# Fitting a Helical Minibinder to a GNAT Family Acetyltransferase

The starting design was an 87-residue minibinder that rested its second and third helices, and the loop between them, against a GNAT family acetyltransferase from Eubacteriales.

Target sequence: MAVTRQMIFPLAFYKKSKFNGSKGALNYRIEKVSGEDRDEFLLTIWKGPFCYEATREEKTTHRYPFSDEGLDAIVEKLNQL

Starting binder sequence: GLAALIIFLVQKLLRESGISKEFKLFFRIIFKQFIKELKSGEKSPEKAFKRFKRQMKFFAEESGDRRFKKVAKRILRKIEKMIKKSQ

Computed backbone of the complex, before any changes:
Amino acid sequence: MAVTRQMIFPLAFYKKSKFNGSKGALNYRIEKVSGEDRDEFLLTIWKGPFCYEATREEKTTHRYPFSDEGLDAIVEKLNQL
Amino acid sequence: GLAALIIFLVQKLLRESGISKEFKLFFRIIFKQFIKELKSGEKSPEKAFKRFKRQMKFFAEESGDRRFKKVAKRILRKIEKMIKKSQ
């Protein structure tokens, strides 16, 4: 099923919070992290039936600008998987 | 177990709620991760619920939908009571 922008919370949510979601069998976490010069989004992806804290599956990560454009890129990335 | 009872209750309440398909879908995405946390034992049920509650309250307020706000509030209260009784 396709992920839409409405399904991942707006930029303001991420100033203080993290979001764990799923797309079929994939799980993902979206969170704000500090980059070298600017805040960034860290997208973490893993498979299987377990949550972020419990999974033993490989976690892959991707970084994006902390902006609406970064959220657009995250949606695009999730829809390629 | 606790997770199974919560799943049954929540699915019934969502089905009966009359809220939009989009709200139900997003609710279920957040709820699925909460259930995974609850089943894992990596967090206390109260901690897992706190994350779920924060996400649901934010989503409900952003929606501006009075019916969804009421449904979310009811569901959150029922889950909280079930968690307290299981402790």

At one end of the interface, binder residues F26, I30, F58 and F59 gathered around the target's F9, in a nonpolar patch that included M7, P10, F13 and F19. In the middle, binder I29 and Q33 crossed the target strand at N20 and G21. At the other end, binder K36, E37, E42 and K43 met the target's P49, C51, E53 and A54.

The structures and affinity changes described here came from computation, so they are plausible estimates rather than measurements. Each mutant was made from the best design so far and compared with it.

## Around the rim of the site

The first mutant combined Q33L, E42R and K43L. Binder Q33 had hydrogen-bonded to target N27 and the G21 backbone, E42 had rested against target E53 and A54, and K43 had formed a salt bridge with E53. The combination was expected to reduce affinity sharply and was dropped. It could not be placed reliably on the target. Leucine can make neither side-chain hydrogen bonds nor salt bridges, a plausible cause, although no single mutation could be blamed.

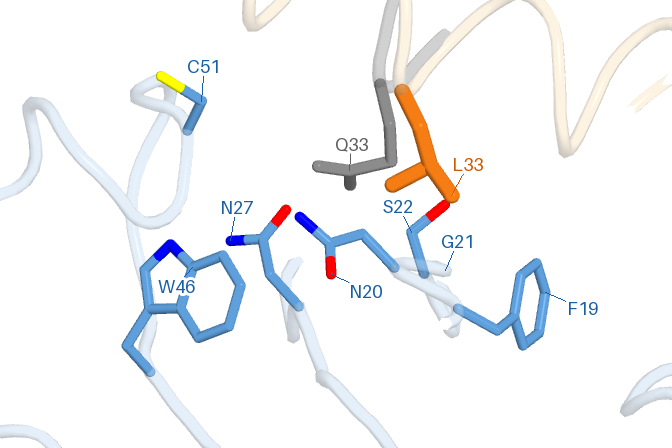
Q33L overlaid on the earlier pose near target N20, G21 and N27, with the old side chain gray, the new one orange and target residues blue. Only one of the repeated predictions is pictured each time, with dashes for its possible hydrogen bonds; the text counts only contacts that most of the models share.

K32H, K36M and F58L were tried together. Binder K32 had only grazed target S22 and G24, K36 had hydrogen-bonded to target N27 and lain along P49 and C51, and F58 had covered target F9, P10 and F13. A large drop in affinity was expected, and the binding mode became uncertain. Losing the amine of K36, the ring of F58, or both may have been responsible.

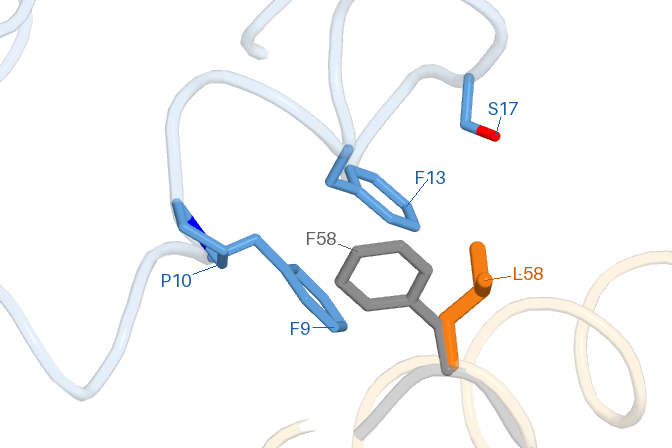
F58L overlaid on the earlier pose beside target F9, P10 and F13.

Next came E37R and R54M. Binder E37 had touched target C51 and sat near the like charge of E53, while R54 had hydrogen-bonded to target S17. This pair was expected to reduce affinity, so the starting design stayed. No dependable pose emerged. Arginine might seem a natural partner for target E53, but any benefit was apparently outweighed, perhaps by its bulk or by the lost bond to S17.

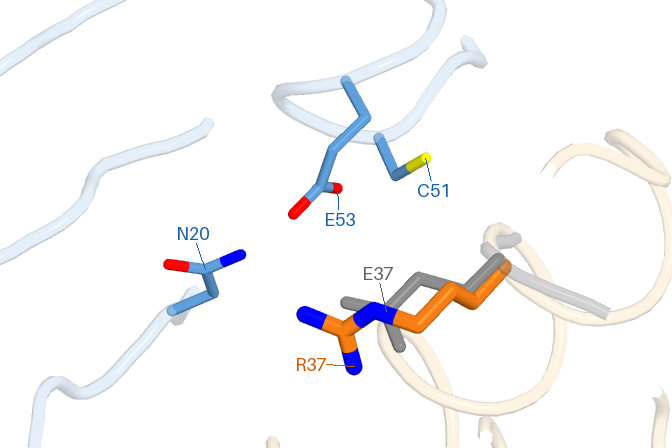
E37R near target N20, C51 and E53.

D65S altered a binder loop residue that had no persistent contact with the target. It was expected to enhance affinity and was carried forward. Serine made no lasting contact either, although binder F26 now also reached target I8. The contacts offered no clear explanation; an effect on the loop's shape was one possibility.

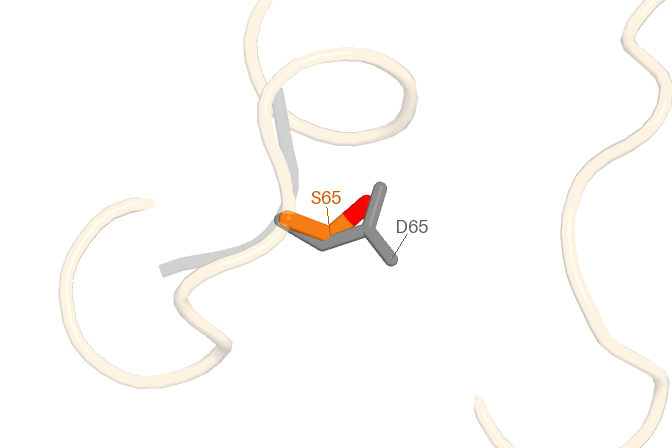
D65S, with no target residue close enough to be drawn.

## The nonpolar patch and the connecting loop

F58V replaced the binder ring that lay over target F9, P10 and F13. Affinity was expected to fall steeply, and the mutant was set aside. Its position on the target was poorly defined. Valine is nonpolar but short, and its branched shape suits helices poorly, so it probably could not fill the space the ring had occupied.

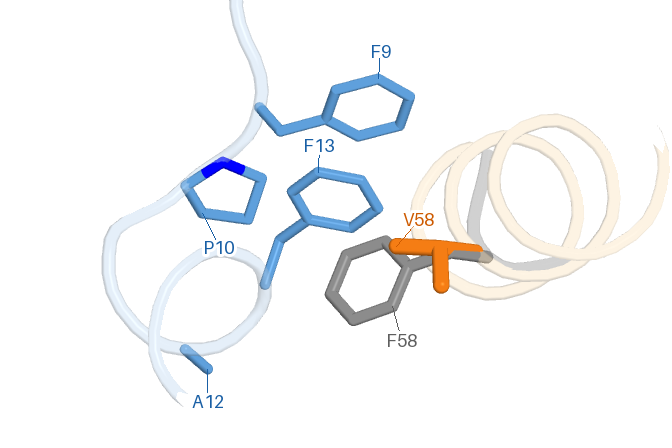
F58V overlaid on the earlier pose near target F9, P10, A12 and F13.

In the binder's connecting loop, E42Y changed the glutamate lying against target E53 and A54. The expected result was enhanced affinity, and this became the best design so far. Tyrosine kept the same partners. It probably helped by removing a negative charge beside E53 while offering a broad, flat surface for packing.

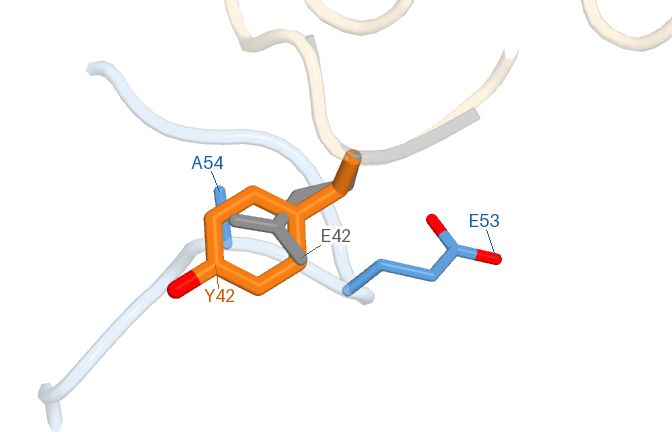
E42Y beside target E53 and A54.

F26K and I30S changed neighbors on helix 2. Binder F26 had contacted target M7, F9 and F19, and I30 had contacted F9 and F19. Together they were expected to reduce affinity greatly, and they were discarded. K26 reached only target Q6, and S30 scarcely met its former partners. Binder Q33 gained a hydrogen bond to target S22, but this presumably could not repay the loss of so much nonpolar cover.

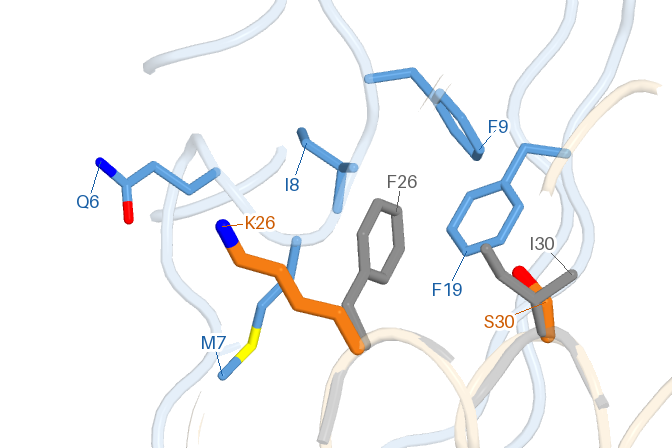
F26K and I30S near target Q6, M7, F9 and F19.

Another mutant carried F26R, E37L and R51E. Binder F26 had sat on the nonpolar patch, E37 had touched target C51, and R51 had formed a salt bridge with target E53 while lying near the target's positive R29. Reduced affinity was expected, and none of these mutations was kept. R26 contacted target M7 and hydrogen-bonded to the Q6 backbone, but no longer covered F9 or F19. L37 only brushed target C51 and E53, and E51 had no stable partner. Thinner contact at both ends of the site was a likely cause.

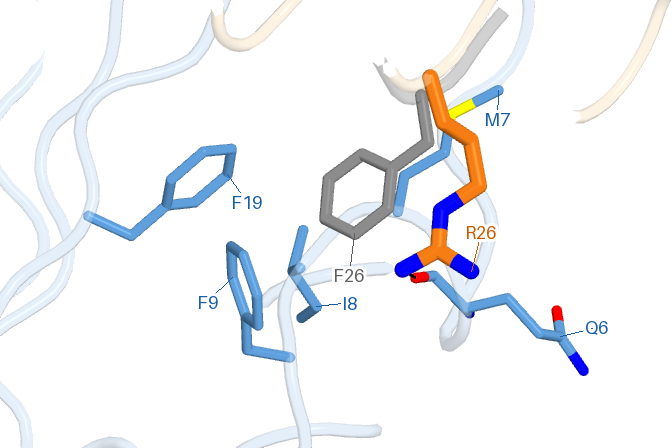
F26R near target Q6, M7, F9 and F19.

## Along the central strand

F26K was then paired with Q33D. Binder F26 had met target M7, F9 and F19, while Q33 had lain over target N20 and G21, bonding to N27 and the G21 backbone. This mutant was expected to enhance affinity, and both mutations were adopted. K26 hydrogen-bonded to the target's Q6 backbone while its carbon chain lay against M7 and F9. D33 hydrogen-bonded to target N20, and binder Q55 lost its contacts with target F9 and the K18 backbone.

Lysine had thus appeared with opposite outcomes. With I30 intact, it may have been held where both its chain and its amine were useful. The gain could not, however, be divided between F26K and Q33D.

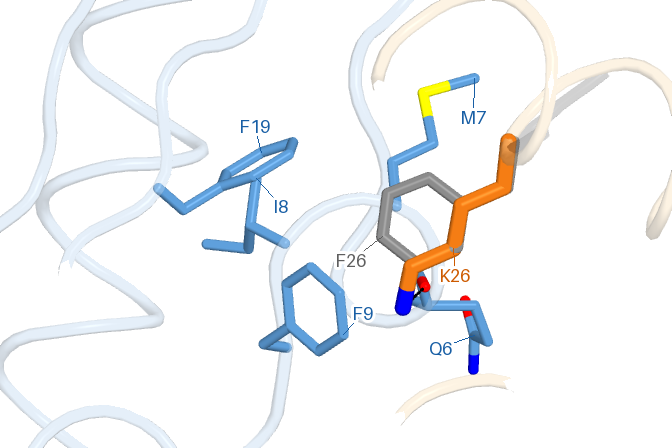
F26K near target Q6, M7, F9 and F19.

E37H revisited the binder glutamate that touched target C51 near the negative E53. On its own, it was expected to reduce affinity and was not retained. Histidine kept the C51 contact and hydrogen-bonded to E53, and binder Q55 regained its bond to the target's K18 backbone. These seemingly favorable contacts did not explain the result.

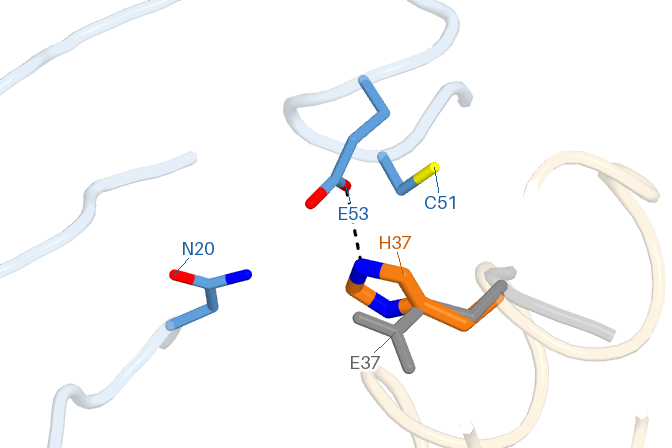
E37H near target N20, C51 and E53.

D33E added a methylene to the binder side chain that hydrogen-bonded to target N20. The expected loss of affinity was large, so aspartate stayed. Glutamate still bonded to N20, and binder Q55 again reached the target's K18 backbone, but binder K36 lost target P49. Making the same bond with a longer chain may have displaced the helix or cost more flexibility.

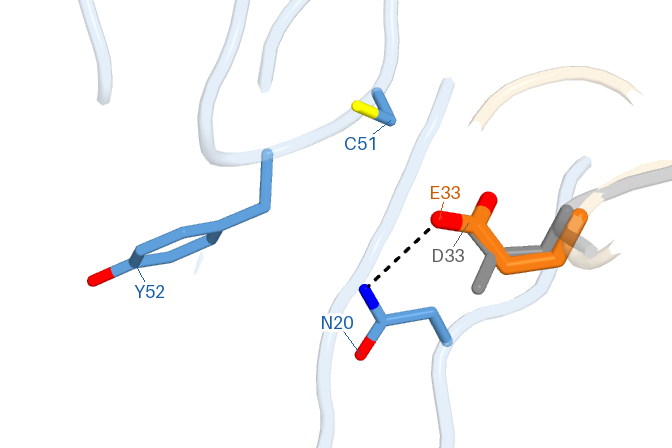
D33E near target N20, C51 and Y52.

I29L moved the branch point of the binder side chain resting on target F19 and G21. It was expected to reduce affinity severely and was rejected. Leucine contacted target M7, F9 and F19 but left G21. Binder K32 and Q55 gained hydrogen bonds, whereas L25 lost target M1 and M7, and K26 lost its bond to Q6. Glycine leaves a shallow surface that isoleucine may have fitted better, keeping the start of helix 2 seated.

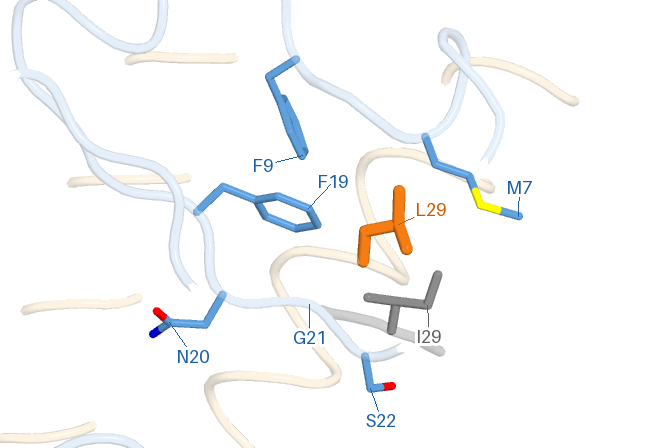
I29L near target M7, F9, F19 and G21.

I29L was also combined with D33Y and F59L. Beforehand, binder I29 had touched target F19 and G21, D33 had bonded to target N20, and F59 had touched target F9. Much lower affinity was expected, leaving the best design so far unchanged. L29 held only F19, and L59 kept F9. Y33 reached target C51 and the Y52 backbone but no longer hydrogen-bonded to N20. Binder I30, K32 and K36 gained contacts, while L25 lost target M1. Since I29L had fared badly alone, the effects of the other mutations remained unclear.

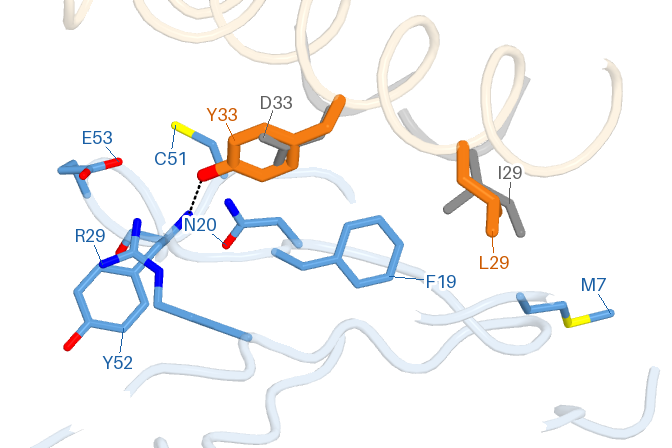
D33Y and I29L near target F19, N20, C51 and Y52.

## Helix 3 and its neighbors

R51S, Q55S and K70R were introduced together. By this stage binder R51 only skimmed target K18, F19 and N20, Q55 touched target F13, and K70 on helix 4 had no regular partner. The set was expected to enhance affinity and was carried forward. S55 kept the F13 contact, while S51 and R70 made no consistent contact. Trimming long, flexible side chains may have eased the approach of helix 3, but the contacts did not establish a cause.

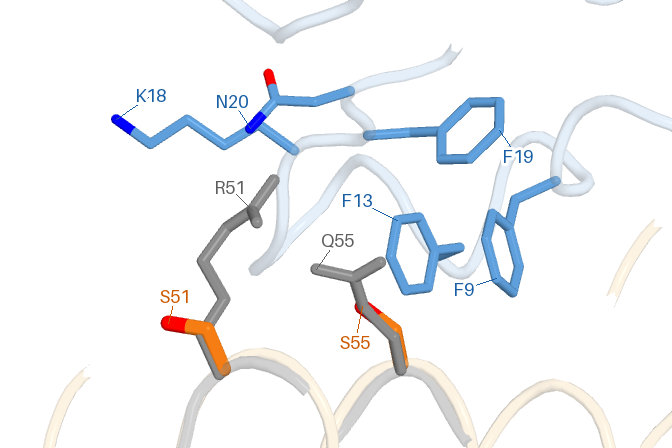
Q55S and R51S near target F13, K18, F19 and N20.

I29L was retested in this background, where binder I29 contacted target M7, F19 and G21. Once again, affinity was expected to drop sharply, and isoleucine was kept. Leucine exchanged G21 for target F9. Binder I30, F58 and F59 gained contacts around target F13 and K16, but K26 lost target M7, K36 lost P49 and F58 lost F9. The recurring departure from G21 suggested that shape mattered here as well as hydrophobicity.

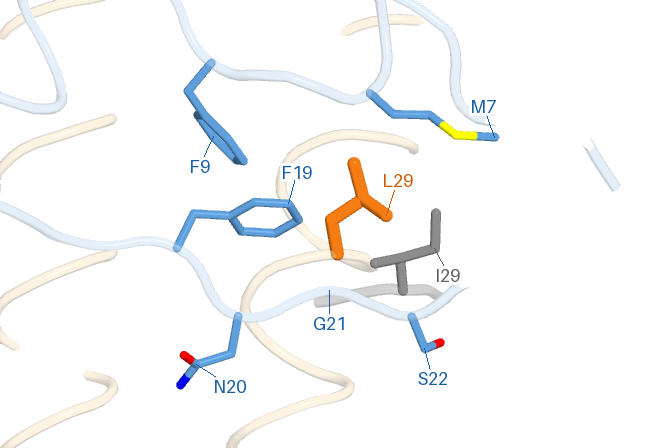
I29L near target M7, F9, F19 and G21.

E62V changed a helix 3 residue that made only glancing contact with target P10. It was expected to reduce affinity greatly and was abandoned. No trustworthy binding mode was found. So slight a contact hardly accounted for this, though valine may have disturbed the helix.

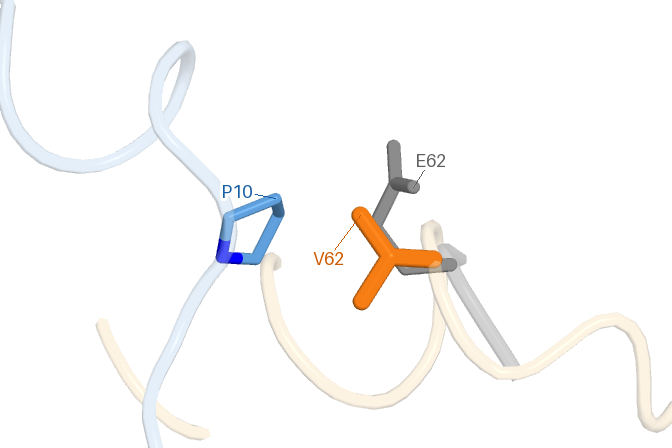
E62V overlaid on the earlier pose beside target P10.

F58V was repeated as well, with the binder's ring now covering target F9, P10, A12 and F13. A large reduction in affinity was expected, so phenylalanine remained. Valine lay against target F13, K16 and S17. Binder S55 and F59 gained contacts, but I29 lost target G21, and K36 lost P49 and C51. The binder appeared to have shifted, suggesting that the ring helped position the entire interface.

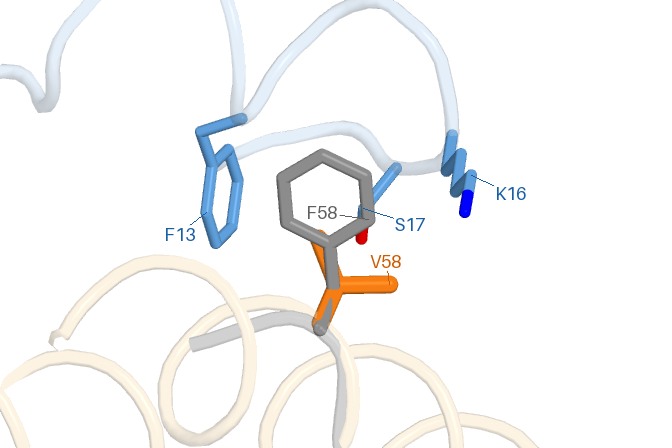
F58V near target F13, K16 and S17, with the old binder overlaid on the new pose.

## The resulting design

The best design overall carried F26K, Q33D, E42Y, R51S, Q55S, D65S and K70R. It was expected to have much higher affinity than the starting design, and its interface was predicted with confidence.

Final binder sequence: GLAALIIFLVQKLLRESGISKEFKLKFRIIFKDFIKELKSGYKSPEKAFKSFKRSMKFFAEESGSRRFKRVAKRILRKIEKMIKKSQ

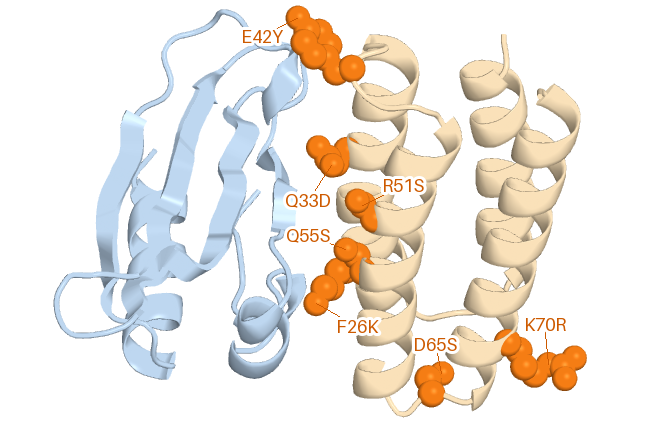
The whole final complex, with the target pale blue, the binder pale orange and side chains that differ from the start shown as orange spheres.

## What this target asks of a binder

The predictions favored a nonpolar center with closely fitted polar contacts around it. Binder F58 supplied a large ring over target F9, P10, A12 and F13, and I29 a beta-branched side chain over M7, F19 and G21. Binder I30 and F59 added cover on target F9, and L25 met M1. With I30 present and alongside D33, lysine suited position 26, bonding to the target's Q6 backbone.

At binder position 33, the short aspartate was preferred to glutamate for reaching target N20. Binder K36 linked target N27, P49 and C51, while an aromatic Y42 and a positive K43 flanked target E53. Serines were accommodated at binder positions 51 and 55 and favored at 65.

The predictions argued against shrinking F58, putting leucine at 29, lengthening D33, placing valine at 62, or making positions 26 and 30 polar together. No mutant that replaced binder E37 improved, despite its like-charged neighbor on the target. Additional hydrogen bonds were a poor guide to predicted affinity, especially when established contacts were lost in exchange.